Substitutions in a minibinder against a YdaT family toxin

The target is a toxin YdaT family protein from Chromobacterium.

Target sequence: MRVMNVDSHKSILRLLRDALEEWEHRDKATREVVADRIVSSYYASSATRQPRFEFKGYAGDETDMSRAMTTNAQRIWRWLDDQSKTANLLPSSFLPVILGALPMDLRLSCMTEWLRPLGLDVALVKTVDGDATHAALVAAAAKEAGEAVSAFSLLADGMSQPALMRAKVELEEGSAAFADAINHVSRLLERGK

Starting binder: MSRKEEIKRYIKIKLRKIREKAPEGQEPYTFNPARGNVGANPKYVKEAIKAIAKEMGISVEEARKKLKELSKEERIELYREAIEEVEKE

Predicted complex (target, then binder):
Amino acid sequence: MRVMNVDSHKSILRLLRDALEEWEHRDKATREVVADRIVSSYYASSATRQPRFEFKGYAGDETDMSRAMTTNAQRIWRWLDDQSKTANLLPSSFLPVILGALPMDLRLSCMTEWLRPLGLDVALVKTVDGDATHAALVAAAAKEAGEAVSAFSLLADGMSQPALMRAKVELEEGSAAFADAINHVSRLLERGK
Amino acid sequence: MSRKEEIKRYIKIKLRKIREKAPEGQEPYTFNPARGNVGANPKYVKEAIKAIAKEMGISVEEARKKLKELSKEERIELYREAIEEVEKE
């Protein structure tokens, strides 16, 4: 399979940078604050292991914090600058750290746009305890499948633009419901190992 | 009041002020367990340290010194406790 390098298909590094910049915008945050959230997430996730990356720390006042956050932001943004020399690019082991720190909607958007040209899609893993998750997935699948089949079958009566858009939306919702069910079953199969 | 309890009071004032200054609908601060502190916009932290100084009747420089007195491990414990207590308010 040939990886697309068309201008309309951004690298993961460009997609991450775009996601971080959207995070800055919607939160009215600075690059420094966003980077600090990523660094904090990194150290929280590696609390029981020796960290592979060392970021600047601070003790408790705003002066130390500002210097450390500026240095850390410069490092992270250089990692995401795929227009520069390859020696400064994001290490693959840090990719999950940045993704894990992003708000869920930005994480989903980033991953979806990256994987779509590869013929893949992404769905949220729902963290619901036990049988409630199973029952909710069964109900969603039954409802959305019925609506999708109904909207699609109604095209036999006419293919107006509203009917086509309705069928597309309902089919997309049905597809998402089945993707959720597949993910649930996959998790259960992993537990059985 | 023990030294740890006094510093925890300073930390609570700090957290409340950062929460007050942060835009609505956002995480006002992020606990950093590896550092023994919270990450936030430095402008809000600056205002928070001024609030400590005002409430405790001390200089800004004395407030900064107090926040740095404990070991990293002690700060981690006190920030964790203070966050829990402030978030219950």

Every structure and binding outcome described here is a computational prediction rather than a measurement.

In the first trial, changing the binder's lysine 14 to proline and asparagine 37 to tyrosine is a large predicted loss for binding. In the starting design, Lys14 hydrogen-bonds to the backbone of target Gly60, while Asn37 rests against target Tyr58 and bonds to the Ala59 backbone. Proline may distort the first helix and tyrosine may crowd the second strand, but their effects cannot be separated. The starting design remains the reference, the best design so far, on which each trial builds.

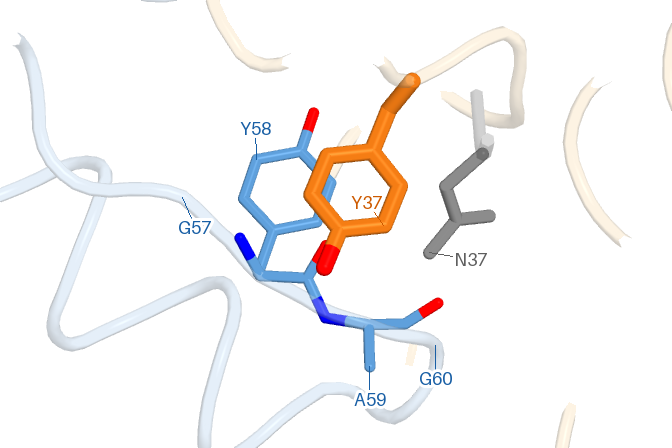
Asparagine 37 to tyrosine is overlaid on the reference pose, old side chain gray and new orange, with target residues including Tyr58 and Ala59 in blue. In every panel, a dashed line is a polar contact in that particular model; the discussion ignores those that don't recur across predictions.

If glutamine 26 to leucine is introduced, binding is predicted to weaken sharply. This binder loop residue lies against target Asp27 and hydrogen-bonds to its backbone. Leucine's branched, greasy side chain may suit that polar spot poorly, though the variant has no reliable pose to confirm it.

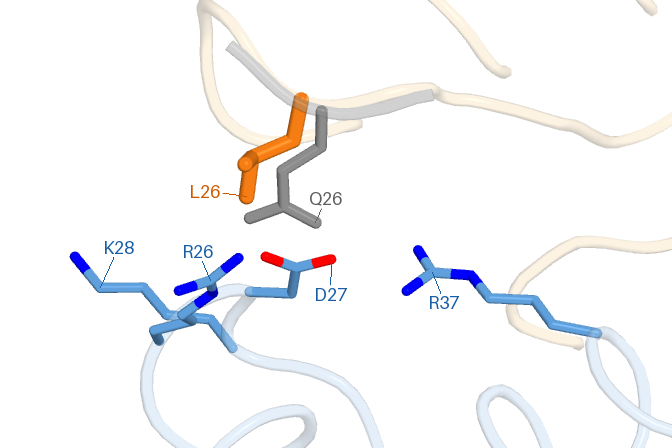
Glutamine 26 to leucine is shown near target Asp27, Lys28 and Arg37.

As far as predicted binding goes, arginine 35 to threonine is detrimental. From a binder loop, Arg35 contacts target Tyr43 and Gly57 and hydrogen-bonds to Tyr43 and the backbones of Phe55 and Lys56. Threonine is polar too, but probably too short to reach that backbone.

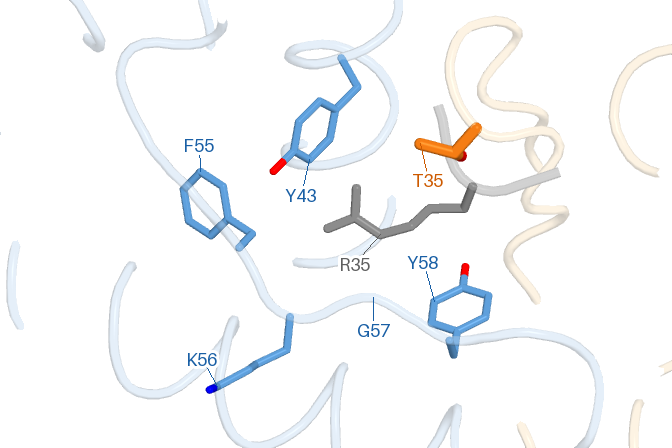
Arginine 35 to threonine is overlaid near target Tyr43, Phe55 and Lys56.

Modelled binding after lysine 68 to glutamate is far worse than that of the reference. Lys68, on the binder's third helix, forms salt bridges with target Asp61 and Asp64. Reversing its charge likely turns attraction to this acidic patch into repulsion.

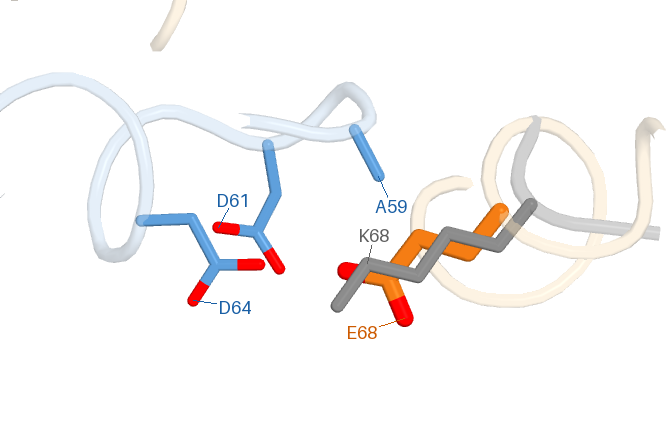
Lysine 68 to glutamate is overlaid beside target Asp61 and Asp64.

Once valine 38 to tryptophan is introduced, the design is expected to become a much weaker binder. Val38, in the second strand, only grazes target Tyr58 and Met65, so lost contacts explain little. The large ring might disturb how the strand sits.

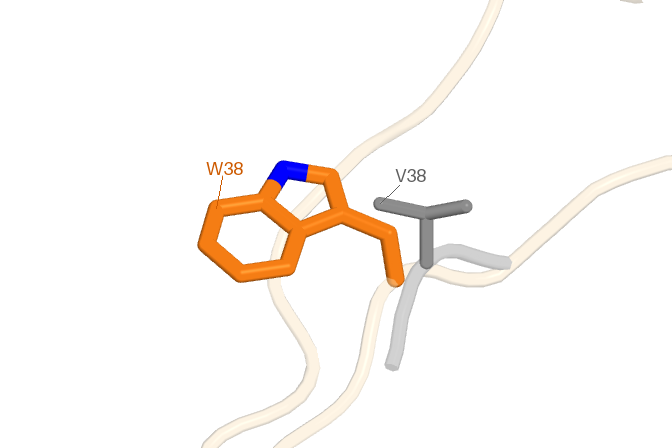
Valine 38 to tryptophan is overlaid with no target residue close enough to draw.

The lysine 14 to tyrosine variant behaves as a badly compromised binder in the prediction. Tyrosine fits a helix better than proline does, but both remove the flexible amine that reaches the backbone of target Gly60, which may be their shared problem.

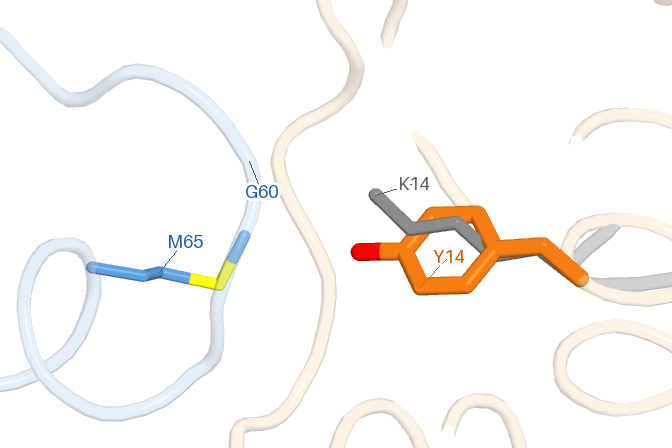
Lysine 14 to tyrosine is overlaid near target Gly60 and Met65.

Alanine 40 to phenylalanine with isoleucine 49 to glutamate is a large computed loss for binding. The binder's loop residue Ala40 brushes target Val33, Asp36, Met65 and Met69, and Ile49, on the second helix, leans on target Asp61. The ring may not fit, or the new carboxylate may repel Asp61, or both.

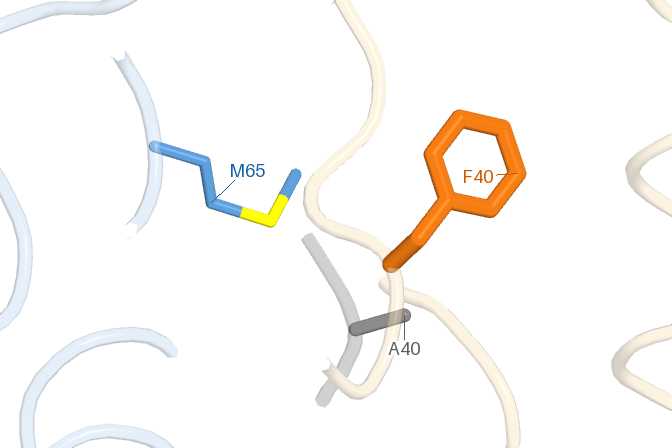
Alanine 40 to phenylalanine is overlaid next to target Met65.

With glutamate 27 to serine in the binder, binding is expected to weaken greatly. Glu27 sits in a loop and makes only glancing contact with target Arg37, too little to explain so large a drop. Serine might leave the loop more mobile.

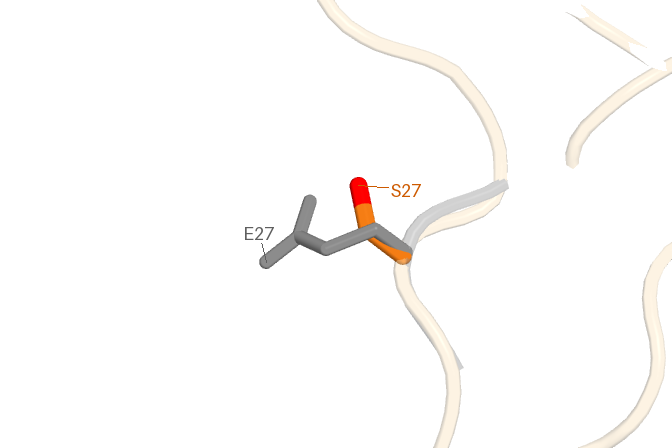
Glutamate 27 to serine is overlaid without any target residue in drawing range.

For predicted binding, asparagine 41 to isoleucine is strongly detrimental. This binder loop residue scarcely meets target Val33, so again the contacts offer no explanation. Asparagine often caps the start of a helix, and Asn41 may do that for the second helix.

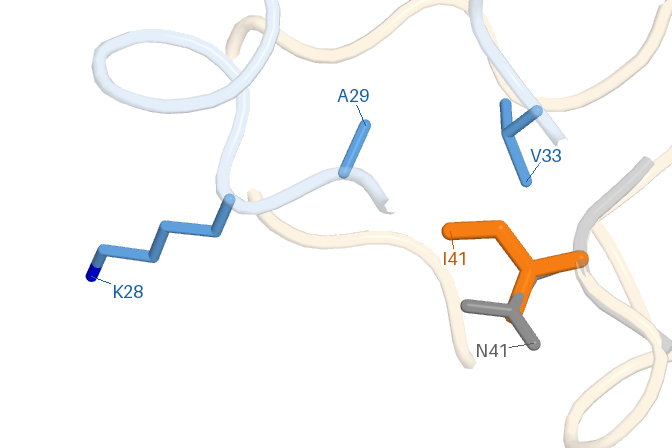
Asparagine 41 to isoleucine is overlaid near target Lys28, Ala29 and Val33.

Computed binding after glycine 39 to phenylalanine is worse than the reference's. Gly39, in the binder's second strand, lightly touches target Asp36, Tyr58 and Met65. Having no side chain probably lets the strand approach more closely than a phenyl ring allows.

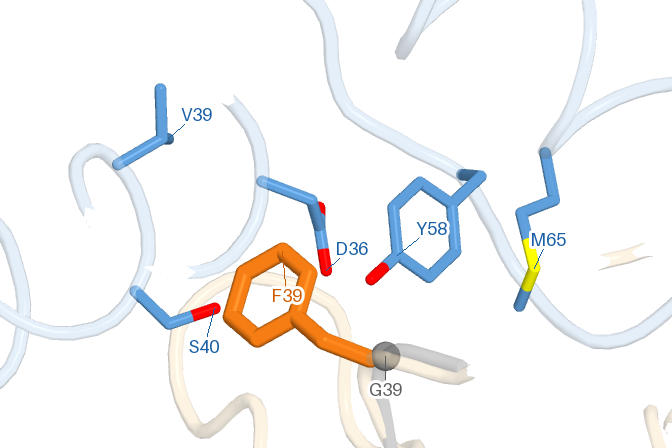
Glycine 39 to phenylalanine is overlaid among target Asp36, Tyr58 and Met65.

Once valine 38 to threonine and arginine 75 to serine are introduced, the design becomes a far weaker binder in the model. Both original residues are marginal contacts, Val38 with target Tyr58 and Met65, and Arg75, on the fourth helix, with target Ala59. The cost may lie in the binder's own fold and cannot be assigned to either substitution.

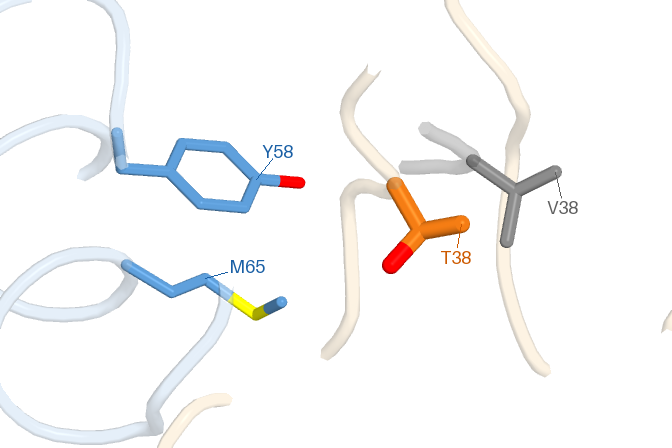
Valine 38 to threonine is shown with target Tyr58 and Met65.

The variant with arginine 35 to leucine and proline 42 to histidine is predicted to be a severely compromised binder. Leucine's side chain cannot supply the hydrogen bonds of Arg35, and histidine replaces a compact ring on the second helix that nestles against target Met65, Ser66 and Met69. Either could be responsible. The starting design is still the reference.

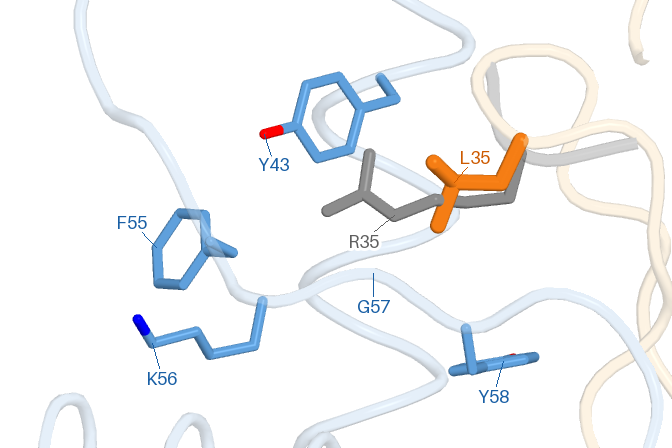
Arginine 35 to leucine is overlaid near target Tyr43, Phe55 and Gly57.

Arginine 35 to glutamine is a predicted gain for binding. Gln35 still lies against target Tyr43 and bonds to the Phe55 backbone, although the hydrogen bonds to Tyr43 and Lys56 go. Nearby, binder Thr30 gains a hydrogen bond to target Ser40, and binder Asn32 shifts its packing from Ser40 to Tyr43. Set beside threonine and leucine, this suggests that the position needs reach and a hydrogen-bond donor more than a charge. This variant becomes the reference.

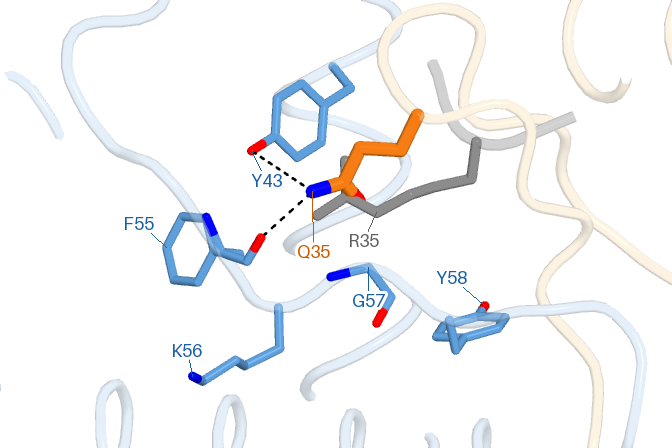
Arginine 35 to glutamine is shown with target Tyr43, Phe55 and Lys56.

If proline 33 to glutamate and isoleucine 49 to alanine are added, binding is predicted to fall steeply. In the reference, binder Pro33 sits against target Tyr43 and Ala44, and binder Ile49 against target Asp61. Glutamate may loosen the loop, while alanine offers less packing surface. Neither is carried forward.

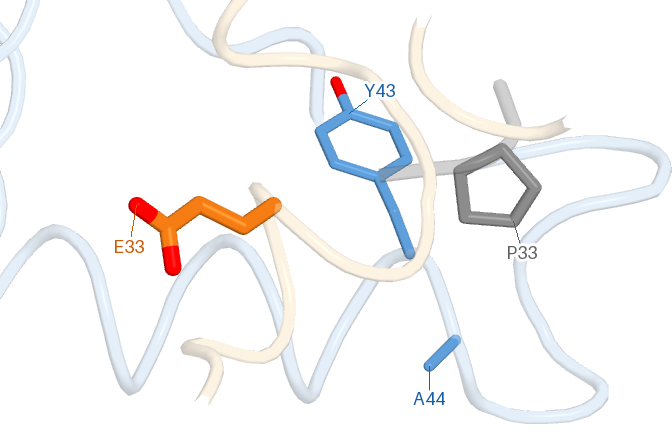
Proline 33 to glutamate is overlaid beside target Tyr43 and Ala44.

As far as modelled binding goes, glutamine 26 to alanine with lysine 43 to serine is beneficial. Ala26 keeps the contact with target Asp27, while binder position 43, on the second helix, has no consistent target contact before or after. Binder Pro23 now meets target Lys28, and binder Glu27 gains a salt bridge and a backbone hydrogen bond with target Arg37. In exchange, the binder loses the hydrogen bonds from Lys14 and Thr30, and the contact of Asn32 with target Tyr43. Alanine may let the loop settle where leucine does not, but the credit belongs to the pair, and both enter the reference.

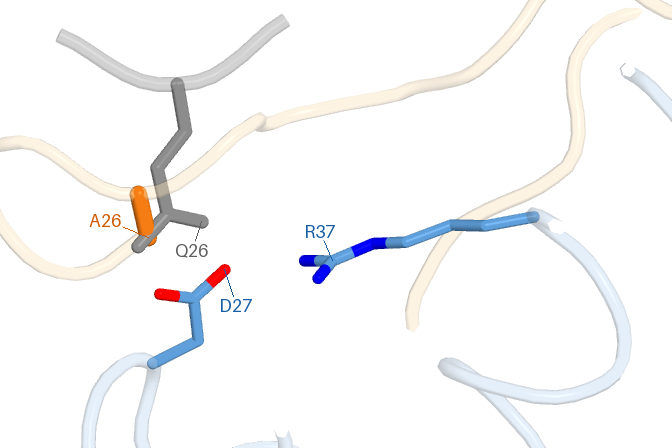
Glutamine 26 to alanine is shown with target Asp27 and Arg37.

Predicted binding after glutamate 27 to proline is better than that of the reference. Pro27 rests against target Arg37, giving up the salt bridge and backbone hydrogen bond. Binder Lys14 regains its bond to target Gly60, and binder Asn32 and Gln35 pick up packing against target Tyr43. Gln35 loses contacts it had by then with target Gly57 and Tyr58, and binder Pro42 leaves target Met69. Proline plausibly stiffens the loop in a useful shape, which serine would not do, although serine was tried in the starting design. The substitution is kept.

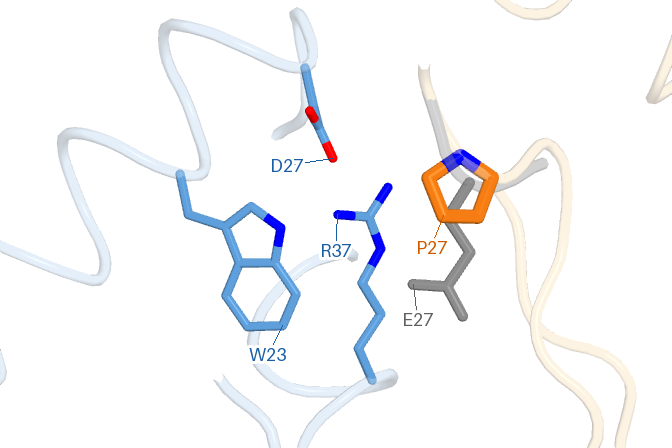
Glutamate 27 to proline is shown with target Trp23, Asp27 and Arg37.

The best design overall carries glutamine 26 to alanine, glutamate 27 to proline, arginine 35 to glutamine and lysine 43 to serine. It is predicted to bind far better than the start, and its interface is modelled with confidence.

Final binder: MSRKEEIKRYIKIKLRKIREKAPEGAPPYTFNPAQGNVGANPSYVKEAIKAIAKEMGISVEEARKKLKELSKEERIELYREAIEEVEKE

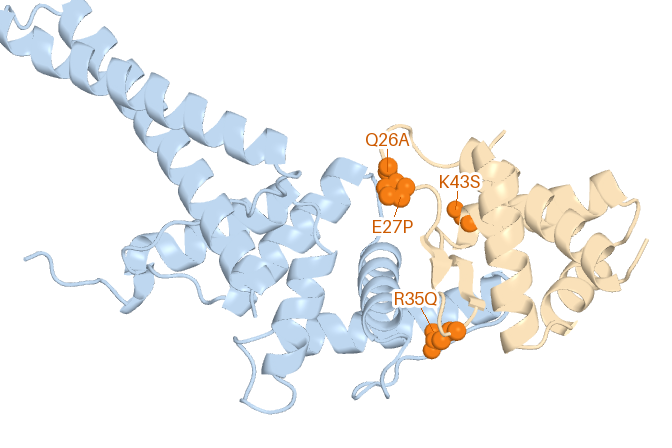
The final complex shows the target in pale blue and the binder in pale orange, with side chains that differ from the start as orange spheres.

The predictions favor a binder that meets the target's acidic Asp61, Glu62 and Asp64 with positive charges, here Arg64 and Lys68, supported by packing from Val45, Lys46 and Ile49. They also favor lysine at binder position 14, reaching the backbone of target Gly60. Around target Tyr43 and Ala44, they favor close packing by binder residues 32 to 35, with a long, neutral hydrogen-bond donor at 35. Binder Asn37 and Gly39 hydrogen-bond to target Tyr58, and compact Ala26 and Pro27 suit the loop facing target Asp27 and Arg37.

On the binder, the predictions disfavor an acid at 68, aromatic bulk at 14, 38 or 39, leucine at 26, serine at 27, threonine at 35 and isoleucine at 41. Substitutions at 33, 37, 40, 42, 49 and 75 were tried only in pairs, so the case against each is less certain.